The target is a bacterial DUF2442 domain-containing protein.

Target sequence: MLHLIKQINRVEPFKLNVLFNTGETKTVDLNQKLIDWSRSENSKFKDLLNPDYFMTVKLNTDLETVYWDNGIDFCPDSLYDWGK

Starting antibody Fv, with heavy chain (HC) and light chain (LC) each numbered sequentially: VH: EVQLLESGGGLVQPGGSLRLSCAASGFTFSKYAMMWVRQAPGKGLEWVSSIDAEGHVRFYADTVKGRFTISRDNSKNTLYLQMNSLRAEDTAVYYCARVIGKDSPEISYWGQGTLVTVSS VL: QSALTQPASVSGSPGQSITISCTGTSSDVKISNSVSWYQQHPGKAPKLMIYDVSKRPSGVSNRFSGSKSGNTASLTISGLQAEDEADYYCSSSADISVYVFGTGTKVTVL

Structure prediction before any mutation:
Amino acid sequence: MLHLIKQINRVEPFKLNVLFNTGETKTVDLNQKLIDWSRSENSKFKDLLNPDYFMTVKLNTDLETVYWDNGIDFCPDSLYDWGK
Amino acid sequence: EVQLLESGGGLVQPGGSLRLSCAASGFTFSKYAMMWVRQAPGKGLEWVSSIDAEGHVRFYADTVKGRFTISRDNSKNTLYLQMNSLRAEDTAVYYCARVIGKDSPEISYWGQGTLVTVSS
Amino acid sequence: QSALTQPASVSGSPGQSITISCTGTSSDVKISNSVSWYQQHPGKAPKLMIYDVSKRPSGVSNRFSGSKSGNTASLTISGLQAEDEADYYCSSSADISVYVFGTGTKVTVL
Repeated sequence: MLHLIKQINRVEPFKLNVLFNTGETKTVDLNQKLIDWSRSENSKFKDLLNPDYFMTVKLNTDLETVYWDNGIDFCPDSLYDWGK
Repeated sequence: EVQLLESGGGLVQPGGSLRLSCAASGFTFSKYAMMWVRQAPGKGLEWVSSIDAEGHVRFYADTVKGRFTISRDNSKNTLYLQMNSLRAEDTAVYYCARVIGKDSPEISYWGQGTLVTVSS
Repeated sequence: QSALTQPASVSGSPGQSITISCTGTSSDVKISNSVSWYQQHPGKAPKLMIYDVSKRPSGVSNRFSGSKSGNTASLTISGLQAEDEADYYCSSSADISVYVFGTGTKVTVL
């Protein structure tokens, strides 16, 4: 099933609480994933491990995805599967 | 044996949309991260977008973020690029590219490319 | 636009060695540990010649070698042949989250 992000309810370092098109609200903890993905010195994932930068996450209301200005986007189906 | 076959290029007006496809064969598609790389006529290579093997994380160059969406369907061995709000500067040959892995970012195979022309 | 700096052109006679440089342009655009080199003949897709700074994929001649020192990577083509006449691009990235190509170098065999 295709999932879409309707709303970002709350952001904490490194968690997103989001509303899906299913009506479900889930909290997604990205901390360990960001650590695993940020192995390189120049990785854009390292930007997201900065708490102040992580907090700048945006909702693209046309695409119904979350993104950061540095170009990182997480697939909503993945966020749904990871969320609790 | 490894083949990447792009399609969906063509002529489109500014502000239009196109969806590129890349059919993969000869390898286990779901094990490899993938990229789109473009080359404007007579110009150099420019990275456009990347996606990890499972399709969880997507990355975009500044020149395309907010307008382009990379996706993959591992059940169909196909990579996609949805291009919206096209501009003249998006005119290029678009290459589908297989990356060794997300921690080994070298492009091991390139497709033949598909030409996108954005012109009035 | 961020790009690694390469000379616009390099030329050599058959049998000679030539070297193409690839240099980072700022603190945000620099040579990392994972440098690749791509060869592109006119009208063709690029081909991987060197990865991980100095490694050759299967099927690539040992006439092609790569190295890195500081913020500069180099591709050396020894025993230059007519078929080596092409465009060459370096790239630098540690993972798929950021990718930068060099400006490209046209190699001419005299």

None of these antibodies was made or assayed, so all structures and binding effects are predictions.

## Variant 1: HC position 56

The mutation is HC histidine 56 to tyrosine, in CDR-H2. The histidine forms a backbone hydrogen bond with target Cys75, hydrogen-bonds to target Ser78, and rests against that serine and target Trp82. The variant scores below the starting design. It cannot be placed reliably on the target, perhaps because the longer ring suits this spot poorly.

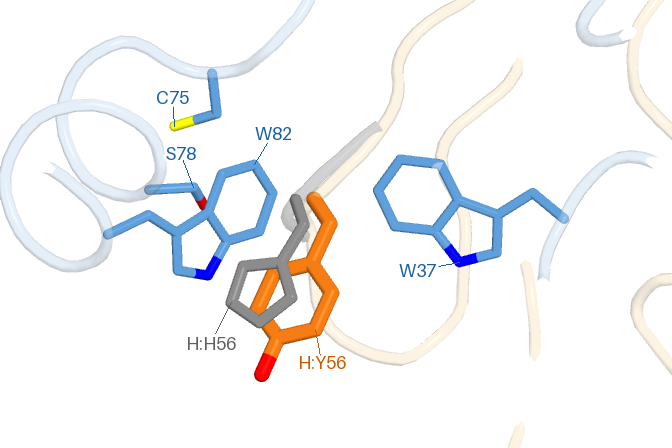
HC histidine 56 to tyrosine near target Trp37, Cys75, Ser78 and Trp82, with the old side chain gray, the new one orange and the target blue. Dashes in these pictures mark polar contacts in a single prediction; the text counts only contacts that most of the models share.

## Variant 2: LC position 97

In CDR-L3, LC serine 97, which hydrogen-bonds to the backbone of target Lys44, changes to threonine. This is predicted to improve binding and becomes the best design so far. Threonine keeps the bond and adds packing against target Lys44 and Phe45. Its extra methyl group probably fills space while preserving the hydroxyl.

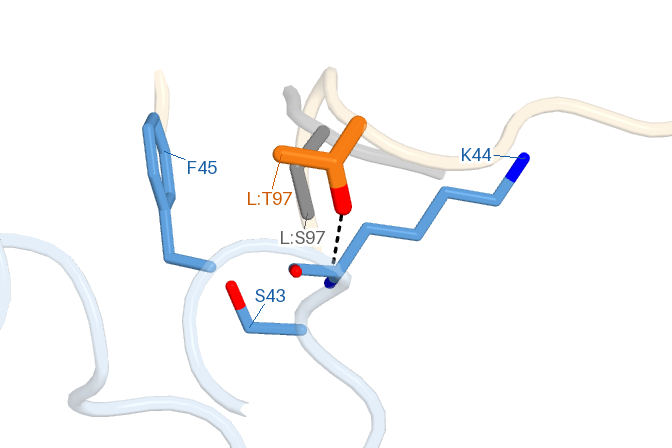
LC serine 97 to threonine, with target Ser43, Lys44 and Phe45.

## Variant 3: LC position 96

LC isoleucine 96 to valine shortens a residue with no consistent target contact. The model finds this variant less likely to bind than the best design so far. Valine makes no steady contact either, but LC Asp95 and Thr97 lose their hydrogen bonds to the target. The isoleucine may help hold the loop in shape.

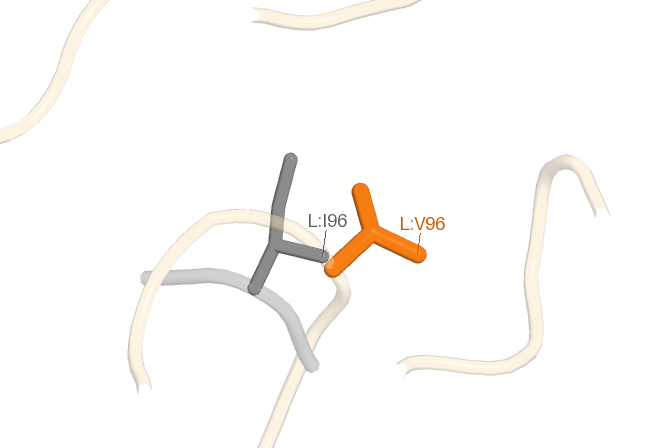
LC isoleucine 96 to valine, with no target residue close enough to draw.

## Variant 4: HC position 58

HC arginine 58 to tyrosine replaces a residue that meets target Asp73 through a backbone hydrogen bond, packing and a salt bridge. The change is computed to be unfavorable. Tyrosine retains the backbone bond and touches target Asp73 and Cys75, but being neutral it cannot form the salt bridge, the likely cost.

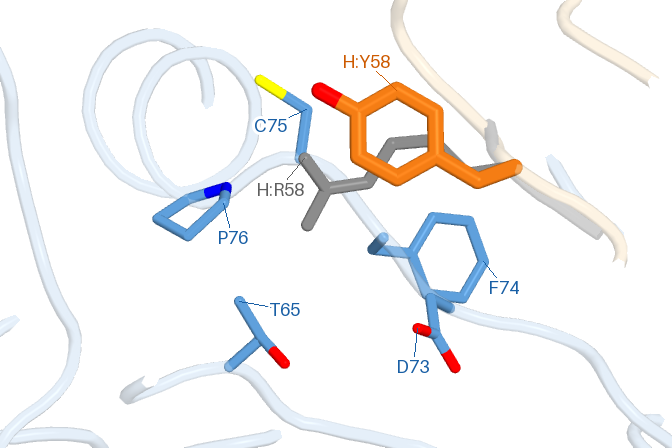
HC arginine 58 to tyrosine, with target Thr65, Asp73, Phe74, Cys75 and Pro76.

## Variant 5: LC position 97

LC threonine 97, bonded to the target Lys44 backbone and nestled against target Lys44 and Phe45, changes to glutamate. A weaker binder is expected. Glutamate keeps the backbone bond and hydrogen-bonds to target Ser43, while LC Asp95 loses its hold on that serine. The longer side chain seems to displace its neighbor.

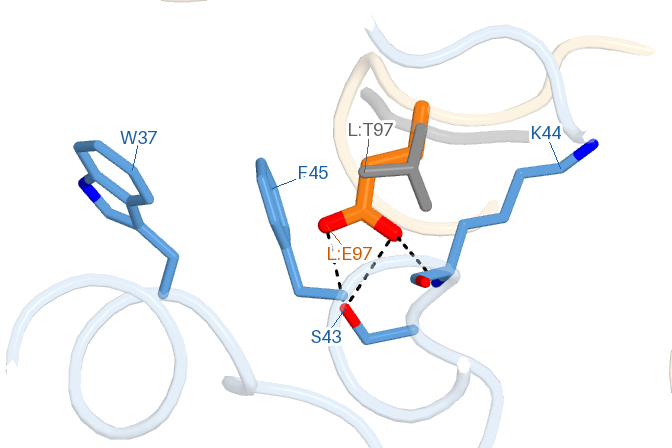
LC threonine 97 to glutamate, with target Trp37, Ser43, Lys44 and Phe45.

## Variant 6: HC position 59

HC phenylalanine 59 to tryptophan enlarges a ring lying against target Phe45 and Ile72. The mutation is predicted to impair binding. Tryptophan touches the same residues, so the contacts offer no explanation, though the added bulk may be hard to accommodate.

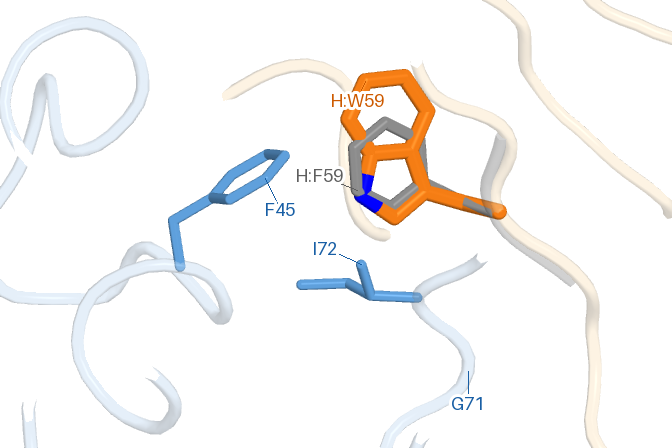
HC phenylalanine 59 to tryptophan, with target Phe45, Gly71 and Ile72.

## Variant 7: LC position 94

LC alanine 94, which only grazes target Ser40 and Asn42, changes to histidine. The variant scores about level with the best design so far and is not kept. Histidine hydrogen-bonds to and leans on target Asn42, while contacts shift around HC Phe59 and LC Val98 loses target Lys44. Gains and losses may cancel.

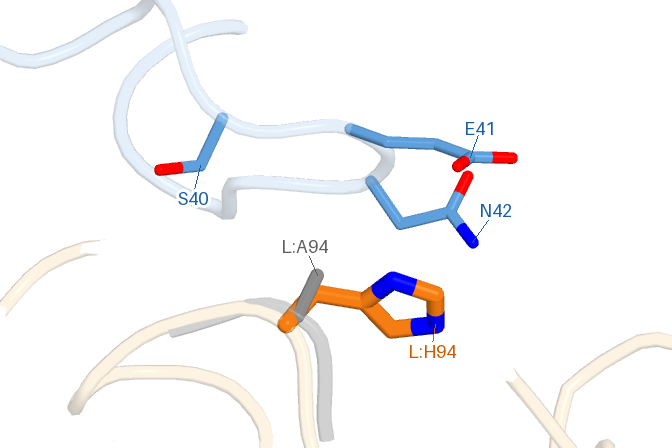
LC alanine 94 to histidine, with target Ser40, Glu41 and Asn42.

## Variant 8: HC position 32

HC tyrosine 32 to aspartate alters a CDR-H1 residue with no lasting target contact. By the model, this variant is more likely to bind, and it becomes the best design so far. Aspartate also stays off the target. Elsewhere, LC Thr97 gains target Ile72, HC Phe59 trades target Phe45 for Lys44 and Gly71, and LC Val98 loses target Lys44. Any benefit appears indirect, and its cause is unclear.

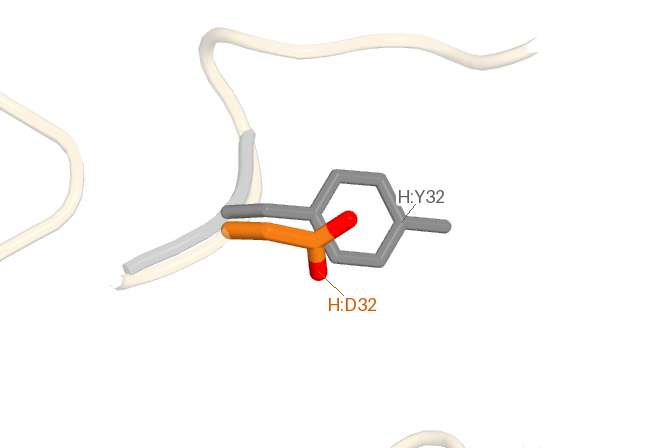
HC tyrosine 32 to aspartate, with no target residue within drawing range.

## Variant 9: LC position 95

LC aspartate 95 to glutamine changes a residue that touches and hydrogen-bonds to target Ser43. The result is expected to be a much weaker binder. Glutamine keeps both interactions and reaches target Lys44, but LC Thr97 loses its bond to that lysine's backbone. The extra length may disturb the loop, and losing a negative charge near a lysine could also matter.

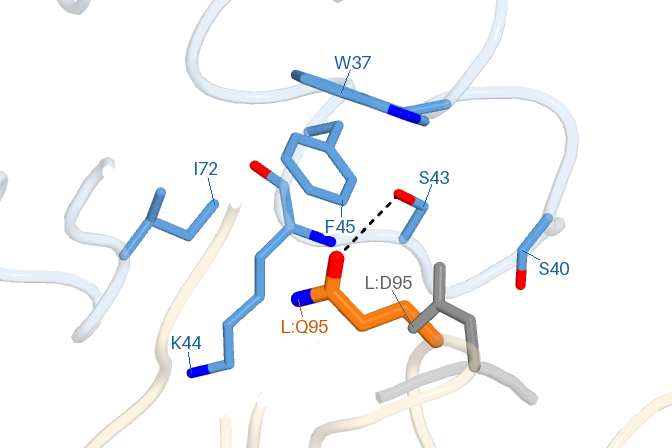
LC aspartate 95 to glutamine, with target Trp37, Ser40, Ser43, Lys44, Phe45 and Ile72.

## Variant 10: HC position 56

HC histidine 56, which engages target Cys75, Ser78 and Trp82, changes to isoleucine. This is computed to be strongly unfavorable. Isoleucine preserves the backbone bond and packing, and even adds target Trp37, but the hydrogen bond to target Ser78 disappears. Together with the tyrosine result, this suggests a site suited to a compact polar ring.

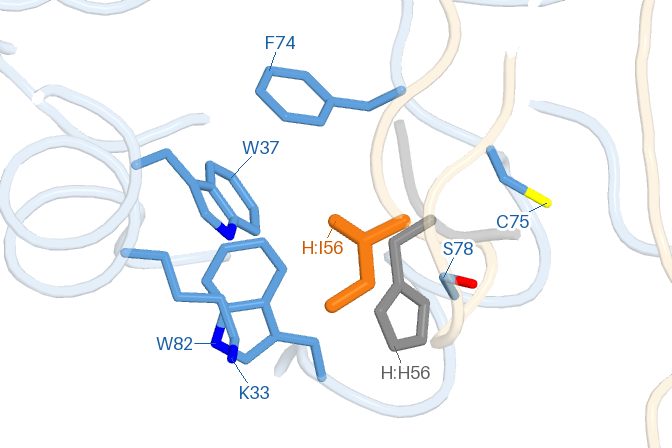
HC histidine 56 to isoleucine, with target Lys33, Trp37, Phe74, Cys75, Ser78 and Trp82.

## Variant 11: LC position 94

LC alanine 94 to leucine enlarges a residue that now just brushes target Ser40. The variant scores far below the best design so far. Leucine presses on target Asn42, and LC Thr97 loses target Ile72. Unlike histidine, leucine brings bulk to this polar loop without a compensating hydrogen bond, which may explain the difference.

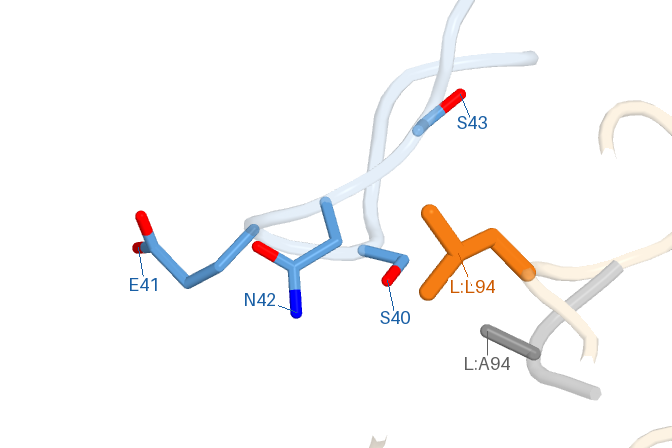
LC alanine 94 to leucine, with target Ser40, Glu41, Asn42 and Ser43.

## Variant 12: HC position 59

HC phenylalanine 59, now against target Lys44, Gly71 and Ile72, changes to tyrosine. The model rates it less likely to bind. Only the contact with target Ile72 survives. As with tryptophan, a larger aromatic side chain seems to fit less well.

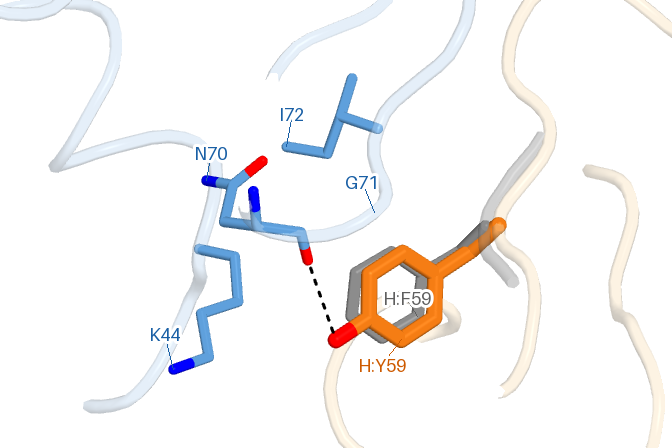
HC phenylalanine 59 to tyrosine, with target Lys44, Asn70, Gly71 and Ile72.

## Variant 13: LC position 97

LC threonine 97 to arginine replaces a residue that bonds to the target Lys44 backbone and sits against target Lys44, Phe45 and Ile72. Binding is predicted to be severely impaired. No trustworthy bound arrangement emerges. Arginine is plausibly too long here, and its charge may be unwelcome beside the lysine.

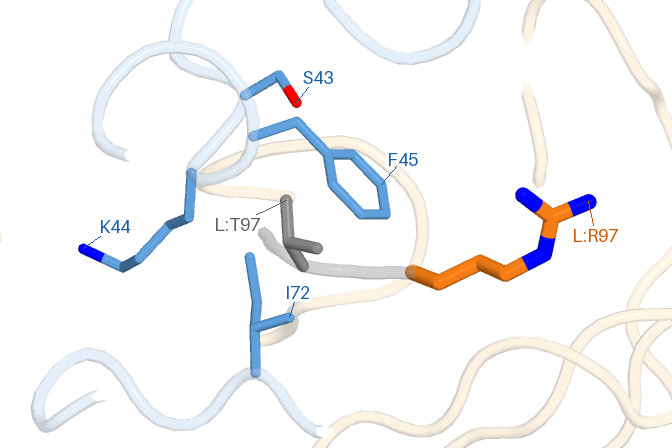
LC threonine 97 to arginine, overlaid on the earlier design's pose, with target Ser43, Lys44, Phe45 and Ile72.

## Variant 14: HC position 59

HC phenylalanine 59 to valine removes the ring touching target Lys44, Gly71 and Ile72. This variant is expected to be a much stronger binder and becomes the best design so far. Valine touches only target Ile72, but LC Ile96 now reaches target Phe45, and LC Ala94 takes over from LC Val98 at target Asn42. Tyrosine left the same lone contact without benefit, so valine's small size probably matters, letting CDR-L3 settle closer.

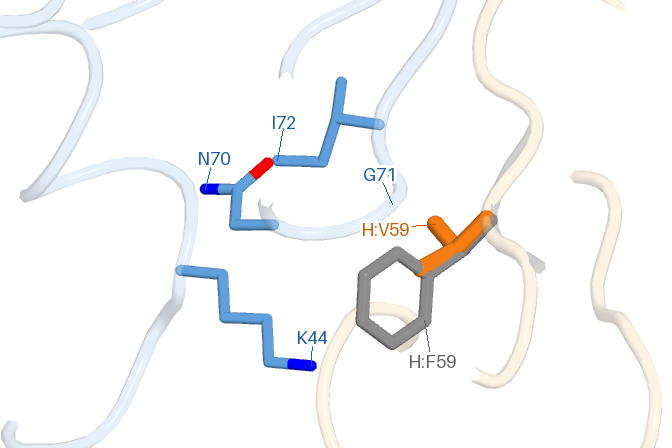
HC phenylalanine 59 to valine, with target Lys44, Asn70, Gly71 and Ile72.

## Variant 15: LC position 97

LC threonine 97, still hydrogen-bonded to target Lys44 and touching it along with target Phe45 and Ile72, changes to glutamine. The variant scores well below the best design so far. The bond survives, but the target Ile72 contact goes, LC Asp95 releases target Ser43, and LC Ile96 leaves target Phe45. Even without a charge, a long side chain appears to unsettle the loop.

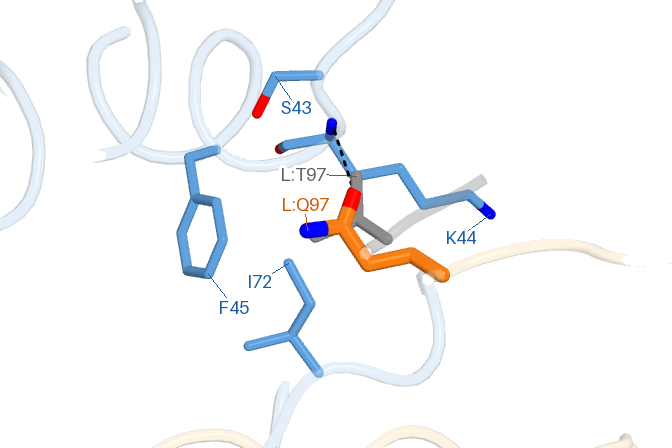
LC threonine 97 to glutamine, with target Ser43, Lys44, Phe45 and Ile72.

## Variant 16: HC position 59

HC valine 59 to proline changes the residue resting on target Ile72. The computed effect is highly unfavorable. Proline only skims target Gly71 and Ile72, and LC Ile96 loses target Phe45, although HC Tyr60 gains target Asp73. Smallness alone seems insufficient: proline's constrained backbone may distort a stretch that hydrogen-bonds to a target strand.

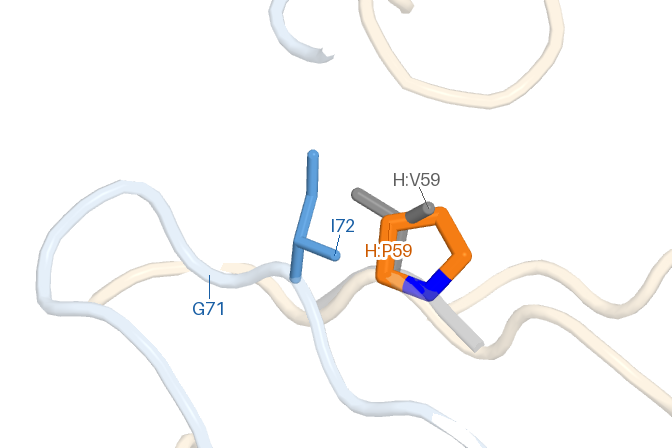
HC valine 59 to proline, with target Gly71 and Ile72.

## Variant 17: LC position 97

LC threonine 97 to glutamate is tried again, now alongside HC Asp32 and Val59, with the threonine contacting target Lys44, Phe45 and Ile72. By the model, the variant is far less likely to bind. Glutamate holds no steady target contact, and LC Ala94 and Ile96 lose their packing too. A long, charged side chain again appears to fit poorly.

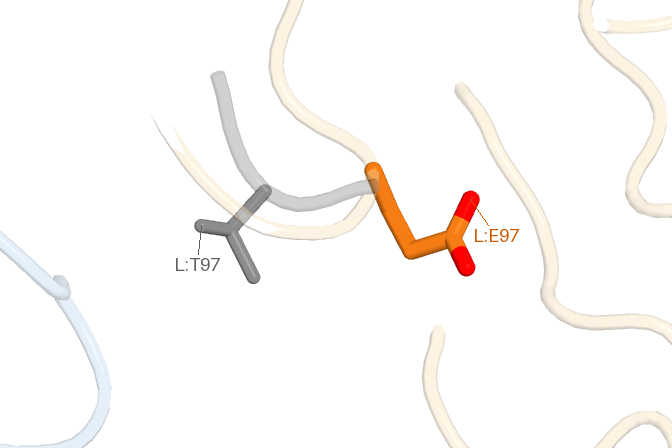
LC threonine 97 to glutamate, with the previous binder overlaid on the new pose and no target residue near enough to draw.

## What this target wants

The best design overall is variant 14, which carries LC serine 97 to threonine, HC tyrosine 32 to aspartate and HC phenylalanine 59 to valine. It scores far above the starting design, with a confidently modelled interface.

Its sequence: VH: EVQLLESGGGLVQPGGSLRLSCAASGFTFSKDAMMWVRQAPGKGLEWVSSIDAEGHVRVYADTVKGRFTISRDNSKNTLYLQMNSLRAEDTAVYYCARVIGKDSPEISYWGQGTLVTVSS VL: QSALTQPASVSGSPGQSITISCTGTSSDVKISNSVSWYQQHPGKAPKLMIYDVSKRPSGVSNRFSGSKSGNTASLTISGLQAEDEADYYCSSSADITVYVFGTGTKVTVL

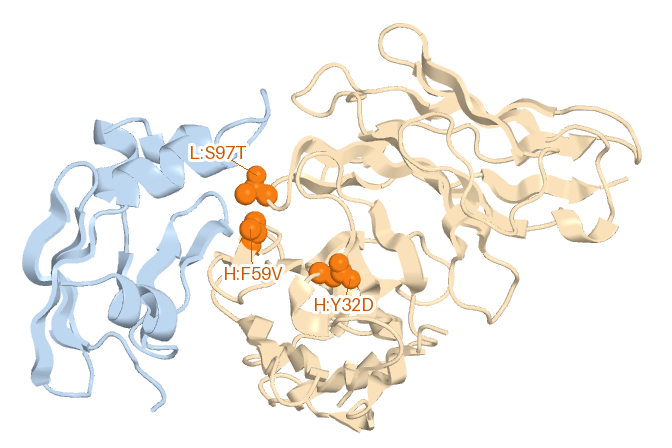
The whole final complex, target pale blue and binder pale orange, with side chains that differ from the start as orange spheres.

In and just after CDR-H2, the predictions favor backbone hydrogen bonds from HC His56, Arg58 and Tyr60 to target Cys75, Asp73 and Gly71, respectively. They favor histidine at HC 56 for target Ser78 and Trp82, a positive arginine at HC 58 for target Asp73, and a small branched hydrophobe at HC 59 for target Ile72. HC Val57 covers target Trp37, Phe45 and Phe74, and HC Lys65 bonds to the target Asp69 backbone, though neither was varied. Away from the interface, aspartate is preferred to tyrosine at HC 32.

In CDR-L3, the predictions favor LC Asp95 for target Ser43, LC Ile96 for target Phe45, and the short, hydroxyl-bearing LC Thr97 for target Lys44, Phe45 and Ile72. Alanine suffices at LC 94, where histidine is tolerated.

They disfavor aromatics or proline at HC 59, long side chains at LC 97, leucine at LC 94, valine at LC 96, glutamine at LC 95, and giving up the polar interactions at HC 56 and 58. A new contact is worth little in these models if it costs a neighbor its own.